Scientist: We start with an 81-residue minibinder against a DUF1090 family protein from Pseudomonas. How does it sit?

Target sequence: MKRLLGCGLLVLAGALSFQASAADDDTCNANIQRLQDRVNSAGTTDPKVKELVTKDIESASAARDKGNVKECLAITDRVKSRLDKYNK

Starting design: SLVIIILIIELIALIRELRTDIRKLRRLRRKLRRAKKNGDSPEEILEPEDKTEDKEKVIRMTRREILMHIIAIITAIPAHN

Structure prediction before any mutation:
Amino acid sequence: MKRLLGCGLLVLAGALSFQASAADDDTCNANIQRLQDRVNSAGTTDPKVKELVTKDIESASAARDKGNVKECLAITDRVKSRLDKYNK
Amino acid sequence: SLVIIILIIELIALIRELRTDIRKLRRLRRKLRRAKKNGDSPEEILEPEDKTEDKEKVIRMTRREILMHIIAIITAIPAHN
């Protein structure tokens, strides 16, 4: 019983660290691509909005390239929320 | 064991990241306050607001990771013994 519990705890600890890192990177990449697709599809009618979104996507990509996945997620989440408000 | 050592190294790195992010947040908040007080254009106010919001989210994420690492380390110590 104690040995089984100890093995389970070690696996859970390792899985938590591994899962969080991999999931965040995949989400960052997916968010960038989705935002680029929305901009490219001409879903926006305002060139000023398109310019701002493109600049923010570049900032998120730069953060990702530096290894700052958290900043990428924060930027893309903010941009996604604003585009959702605009295109509603 | 190796898992605990790796977790401690990652925790130290996360704490350093949190300190850096808090310093950047303070600078951003000061810049935003000055921009609003000076009556800068909406374009100049919007950029600091966005950066402040982004940094706040990053700090929340980093804080959660630190808590997860602390919990994992505490849990692993009894299992080692």
């Amino acid at each position: 019983m104690k040995r089984l519990l100890g093995c389970g705890l070690l696996v859970l600890a390792g899985a938590l660290s591994f899962q969080a890192s991999a999931a965040d990177d995949d989400t960052c990449n997916a968010n960038i691509q989705r935002l680029q697709d929305r901009v490219n599809s001409a879903g926006t009618t305002d060139p000023k909005v398109k310019e701002l979104v493109t600049k923010d996507i570049e900032s998120a990509s730069a953060a990702r390239d530096k290894g700052n996945v958290k900043e990428c997620l924060a930027i893309t989440d903010r941009v996604k929320s604003r585009l959702d408000k605009y295109n509603k | 064991s190796l898992v605990i050592i790796i977790l401690i190294i990652e925790l130290i790195a996360l704490i350093r990241e949190l300190r850096t992010d808090i310093r950047k947040l303070r600078r951003l908040r000061r810049k935003l306050r000055r921009a609003k007080k000076n009556g800068d254009s909406p374009e100049e106010i919007l950029e600091p607001e966005d950066k402040t919001e982004d940094k706040e989210k990053v700090i929340r994420m980093t804080r959660r990771e630190i808590l997860m690492h602390i919990i994992a380390i505490i849990t692993a110590i009894p299992a080692h013994n």

Colleague: Mainly, its second helix lies along a charged helical stretch of the target. Binder Asp50, Asp54 and Lys57 form salt bridges among target Asp77, Arg78 and Arg82. Binder Val58 and Met61 rest against target Lys70, which also pairs with binder Glu17 and Glu65. All structures and effects here come from computation, not experiment.

Scientist: What does the first round, Leu46Thr with Glu53Asn, do?

Colleague: Predicted affinity is essentially unchanged. These second-helix residues only graze target Arg82 and Arg78, respectively, so little seems lost when their replacements make no lasting contact.

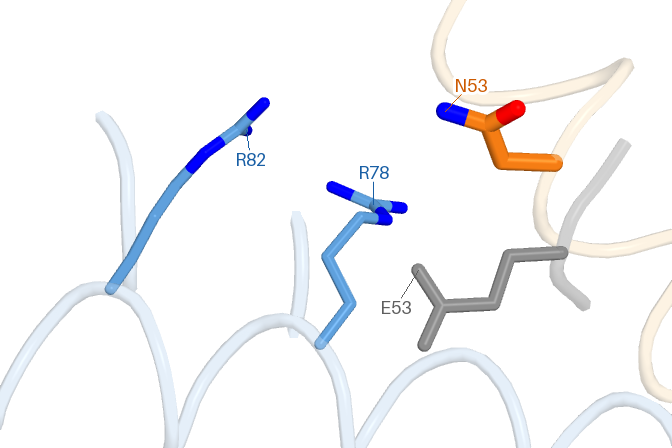
Glu53Asn near target Arg78 and Arg82, with the old side chain gray, the new one orange and target residues blue. These views use one predicted model apiece and draw its polar contacts as dashes; a bond that most other predictions lack is treated as absent in the text.

Scientist: And Glu17Trp with Lys55His?

Colleague: The pair is predicted to weaken binding, and the complex has no reliable arrangement. Tryptophan cannot keep the first helix's salt bridge to target Lys70, while Lys55 only brushes target Glu71. Either replacement could be responsible.

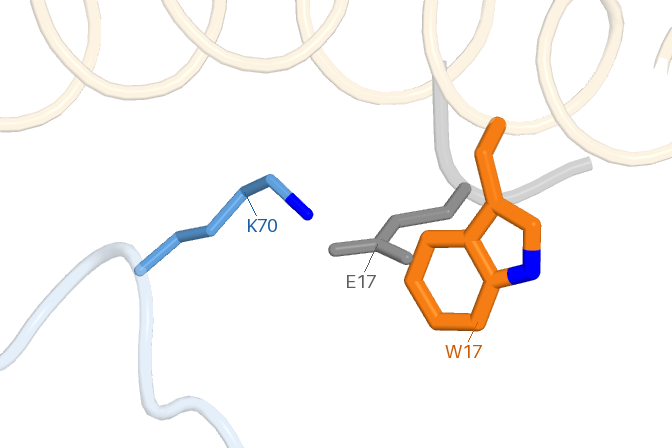
Glu17Trp with target Lys70.

Scientist: What about Val58Asp alone?

Colleague: Predicted affinity decreases sharply, leaving the binder's placement uncertain. Valine nestles against target Lys70 and Glu71. Aspartate probably puts negative charge beside Glu71 where a nonpolar group fits.

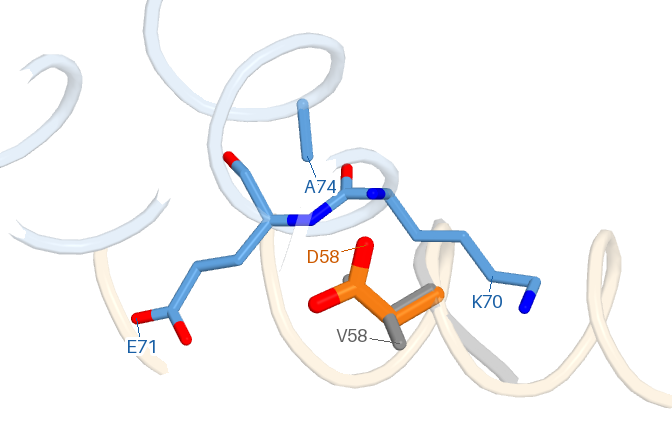
Val58Asp laid onto the earlier design's pose, with target Lys70, Glu71 and Ala74.

Scientist: And Val58Tyr?

Colleague: That is also predicted to weaken binding greatly, with no dependable docking. The ring may be too bulky for the space against target Lys70 and Glu71.

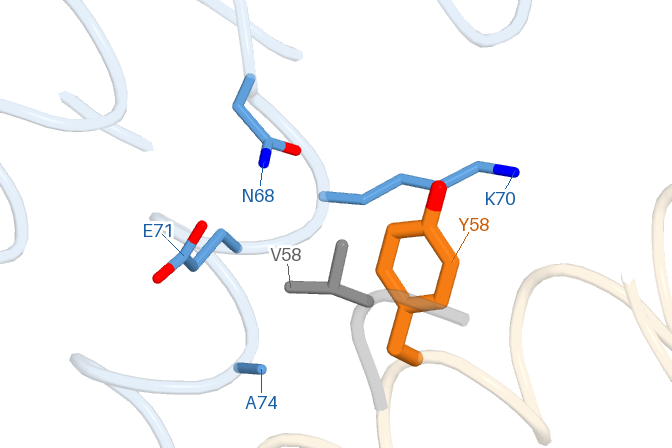
Val58Tyr among target Asn68, Lys70, Glu71 and Ala74.

Scientist: How do Asp50Asn and Lys55Arg fare?

Colleague: Predicted affinity increases, making this the reference, the best design so far and the base for further replacements. Asn50 gives up aspartate's salt bridges but still leans on target Arg78 and hydrogen-bonds to Arg82. Arg55 turns a glancing contact with target Glu71 into a salt bridge, and binder Glu53 now pairs with target Arg82. The new pairings plausibly outweigh the lost ones.

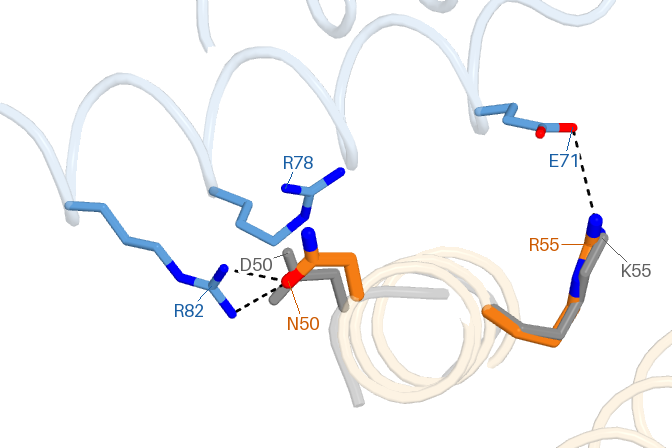
Asp50Asn and Lys55Arg with target Glu71, Arg78 and Arg82.

Scientist: What happens with Glu10Ile, Asn50Lys and Glu53Val?

Colleague: They are predicted to weaken binding. Lys50 pairs with target Asp56 but brings positive charge near Arg78 and Arg82, while Val53 loses the Arg82 bridge. Ile10 drops a faint contact with target Ser17, and binder Ala76 leaves target Leu10. A poorer charge match around the arginines is one likely cause.

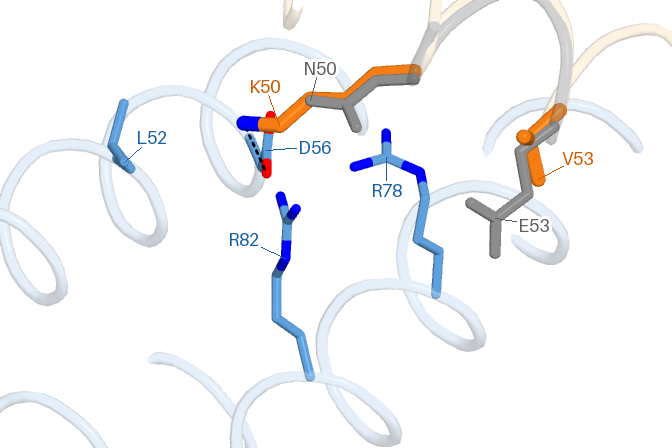
Asn50Lys and Glu53Val with target Leu52, Asp56, Arg78 and Arg82.

Scientist: What about Asp40Ala, in the binder's loop?

Colleague: Predicted affinity increases, and the replacement joins the reference. Neither side chain holds a contact with the target, so the interface offers no explanation.

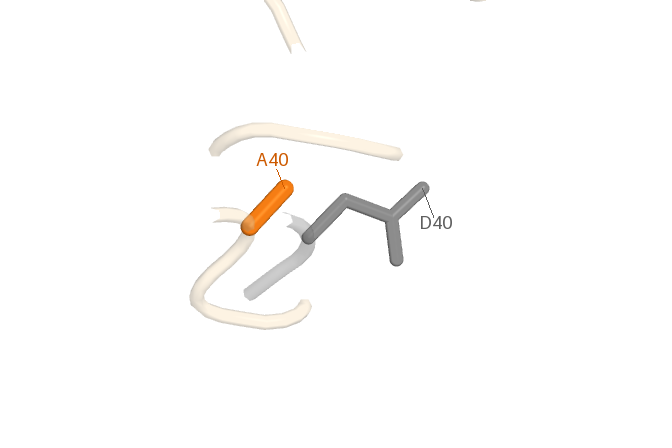
Asp40Ala, with no target residue near enough to draw.

Scientist: Next, Glu53Gln, Asp54Asn and Lys57Glu?

Colleague: Predicted affinity decreases steeply, and no trustworthy complex emerges. The original residues bridge to target Arg82, Arg78 and Asp77, respectively. The amides remove negative charge, and Glu57 would face another acid, so lost charge complementarity is a reasonable reading.

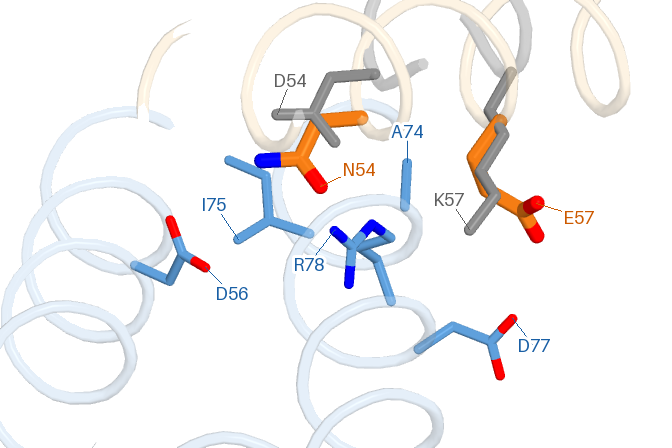
Asp54Asn and Lys57Glu with target Asp56, Ala74, Ile75, Asp77 and Arg78.

Scientist: And Met68Gln?

Colleague: It is predicted to strengthen binding and enters the reference. Neither residue at this second-helix position engages the target steadily. Binder Glu10 gains a hydrogen bond to target Ser17, and binder Met61 reaches target Ala74, suggesting an indirect effect.

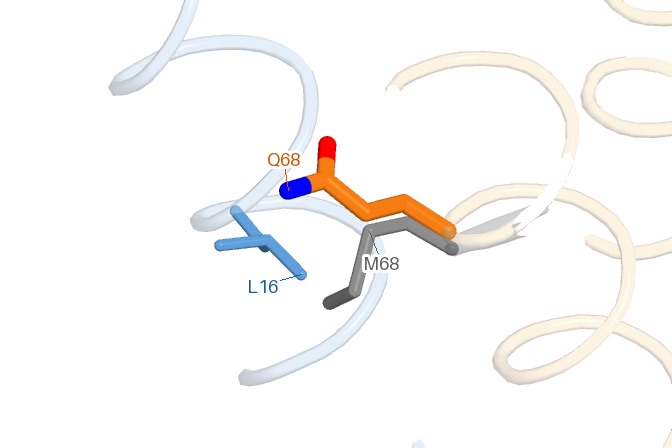
Met68Gln near target Leu16.

Scientist: How about Leu14Ala with Asp54Gln?

Colleague: There is a large decrease in predicted affinity, with no credible placement. Leu14, on the first helix, only skims target Lys70, whereas Asp54 sits against target Ala74 and Ile75 and bridges to Arg78. Losing that compact acid seems the likelier cause, though it isn't isolated.

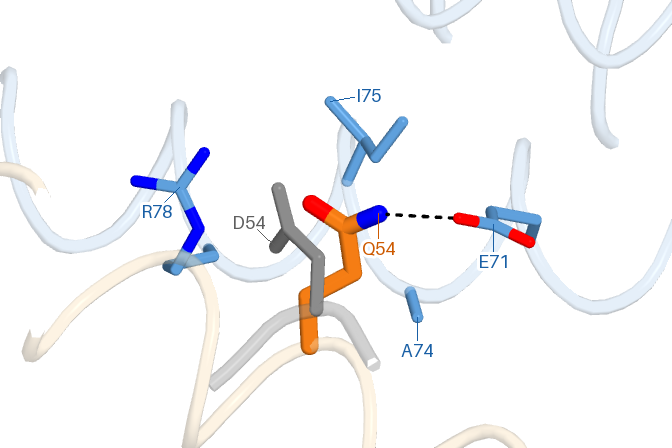
Asp54Gln with target Glu71, Ala74, Ile75 and Arg78.

Scientist: What do Lys57Arg and Glu65Ala give?

Colleague: Predicted affinity stays about level, so the reference stands. Arg57 keeps the bridge to target Asp77 and spreads onto Arg78, which also gains contacts with binder Asn50 and Asp54. Ala65 loses the bridge to target Lys70 but removes a negative charge near target Asp24. These effects may cancel.

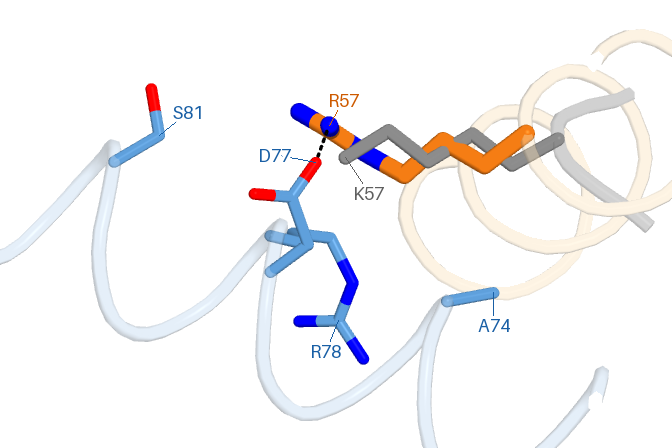
Lys57Arg with target Ala74, Asp77, Arg78 and Ser81.

Scientist: And Arg55Val with Met61Phe?

Colleague: Together they are predicted to weaken binding. Phenylalanine covers target Lys70, Leu73 and Ala74 as methionine does, but valine forfeits the bridge to target Glu71. Binder Asp54 also leaves target Ala74, and binder Glu43 loses a bridge to target Lys48. The missing Glu71 pairing may matter, though the ring could contribute.

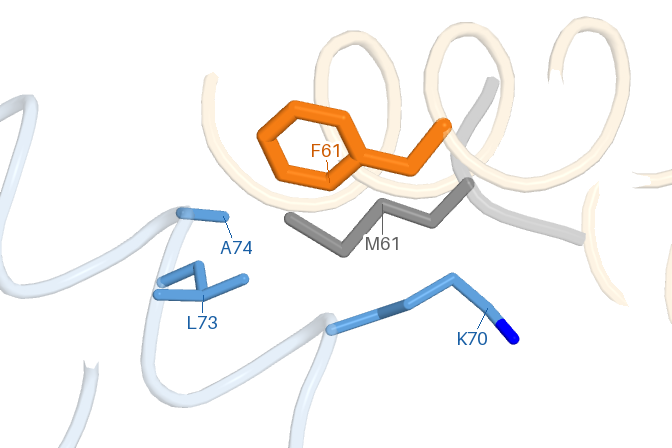
Met61Phe against target Lys70, Leu73 and Ala74.

Scientist: What of Leu46Tyr, Asn50Tyr and Thr62Arg?

Colleague: Predicted affinity decreases greatly, and the binding geometry is unresolved. In the reference, Leu46 touches target Leu52, while Asn50 and Thr62 hydrogen-bond to target Arg82 and Lys70. The larger side chains may crowd these sites, and Arg62 could repel Lys70.

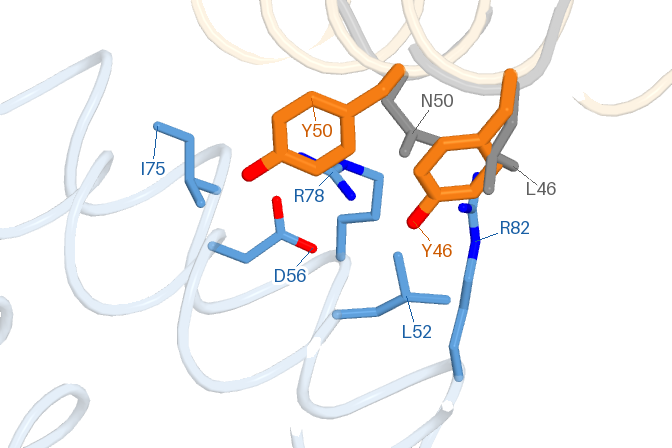
Asn50Tyr and Leu46Tyr laid onto the earlier design's pose, with target Leu52, Asp56, Ile75, Arg78 and Arg82.

Scientist: Then Pro48Ile, Leu67Arg and Pro78Gln in the binder?

Colleague: These are predicted to strengthen binding, and all pass into the reference. None contacts the target steadily before or after, and binder Glu43 loses its bridge to target Lys48, so contacts don't explain the gain. Prolines disrupt helical hydrogen bonding, so removing them may steady the second helix.

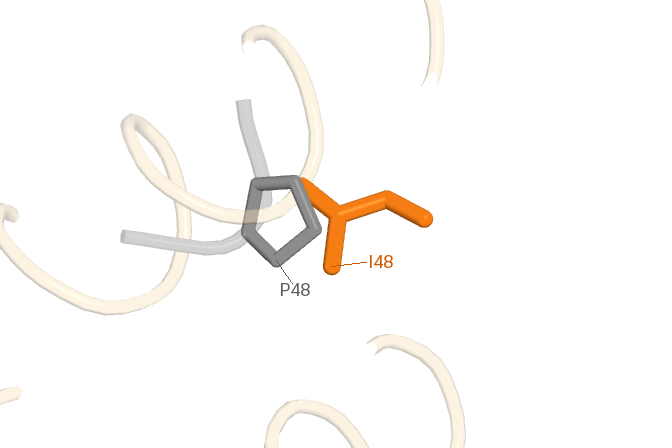
Pro48Ile, with no target residue within drawing range.

Scientist: What does Glu17Gln do?

Colleague: Predicted affinity hardly moves, and the reference keeps glutamate. The bridge to target Lys70 fades to a light touch, suggesting it is dispensable here.

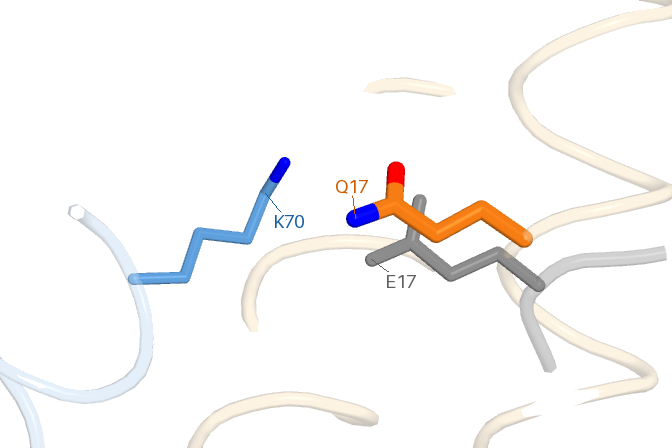
Glu17Gln beside target Lys70.

Scientist: And Glu47Ile with Val58Ala?

Colleague: They are predicted to weaken binding substantially. Position 47 stays off the target. Ala58 still meets target Lys70 but no longer Glu71, and binder Met61 loses target Ala74, although binder Thr62 settles against Lys70. Alanine probably underfills valine's space, but the partner replacement may contribute.

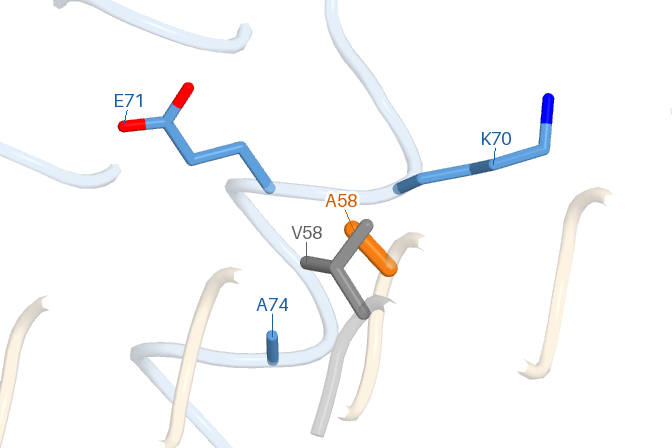
Val58Ala with target Lys70, Glu71 and Ala74.

Scientist: How does Glu17Asp compare?

Colleague: It leaves predicted affinity much the same and isn't kept. The shorter acid loses contact with target Lys70, again implying that this bridge adds little.

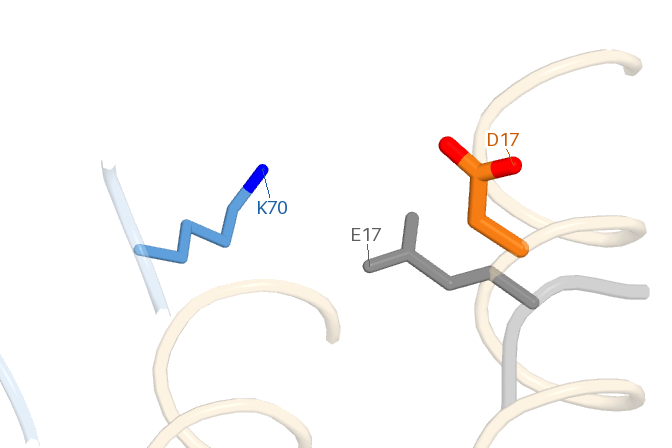
Glu17Asp near target Lys70.

Scientist: What about Ile6Thr and Arg63Leu?

Colleague: No appreciable change in binding is predicted, so the reference stays. These positions, one on each helix, make no sustained target contact before or after.

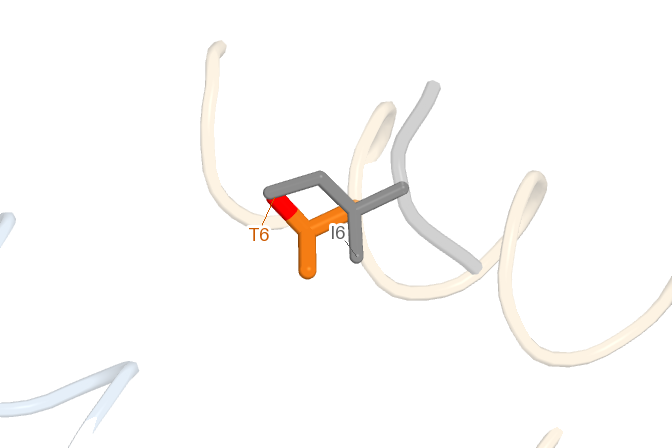
Ile6Thr, with no target residue close enough to show.

Scientist: And Glu53Lys, Asp54Met and Glu65Arg?

Colleague: Predicted affinity decreases drastically, without a convincing bound arrangement. The replacements remove the acids paired with target Arg82, Arg78 and Lys70, and the added positive charges would probably be repelled by this basic surface.

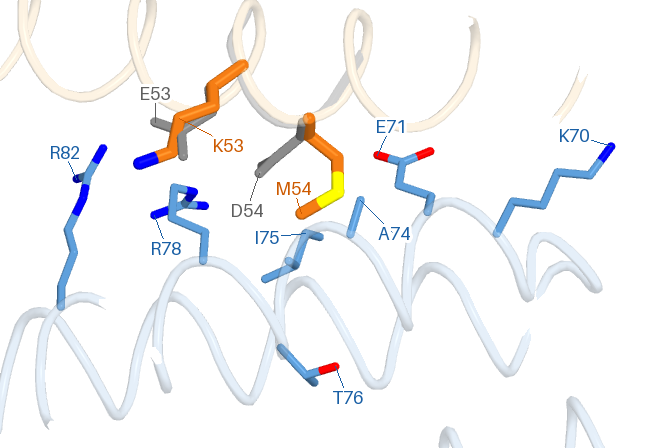
Asp54Met and Glu53Lys laid onto the earlier design's pose, with target residues including Ala74, Ile75, Arg78 and Arg82.

Scientist: Which design comes out best overall?

Colleague: The one carrying Asp40Ala, Pro48Ile, Asp50Asn, Lys55Arg, Leu67Arg, Met68Gln and Pro78Gln. Its predicted affinity is far above the starting design's, and its interface is modelled with confidence.

Final design: SLVIIILIIELIALIRELRTDIRKLRRLRRKLRRAKKNGASPEEILEIENKTEDREKVIRMTRREIRQHIIAIITAIQAHN

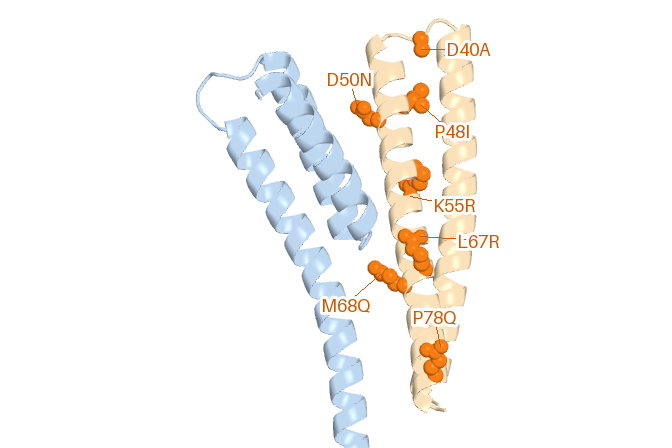
The final complex, with the target pale blue, the binder pale orange and side chains differing from the start as orange spheres.

Scientist: So what does this target want from a binder?

Colleague: The predictions favor a helix with a snug nonpolar center and matched charges around it. Binder position 58 suits valine against target Lys70 and Glu71, with Met61 covering target Lys70, Leu73 and Ala74. Acids at binder positions 53 and 54 face target Arg82 and Arg78, while basic residues at 55 and 57 meet target Glu71 and Asp77. Small polar residues at binder positions 50 and 62 supply hydrogen bonds. Much of this rests on combined replacements, including the consistently large predicted losses whenever Asp54 changes.

Binder Glu17 tolerates glutamine or aspartate, and positions away from the interface can also raise predicted affinity. The predictions argue against an acid, a bulky ring or probably a smaller side chain at binder position 58, against an acid facing target Asp77, and against added positive charge facing target Lys70, Arg78 or Arg82.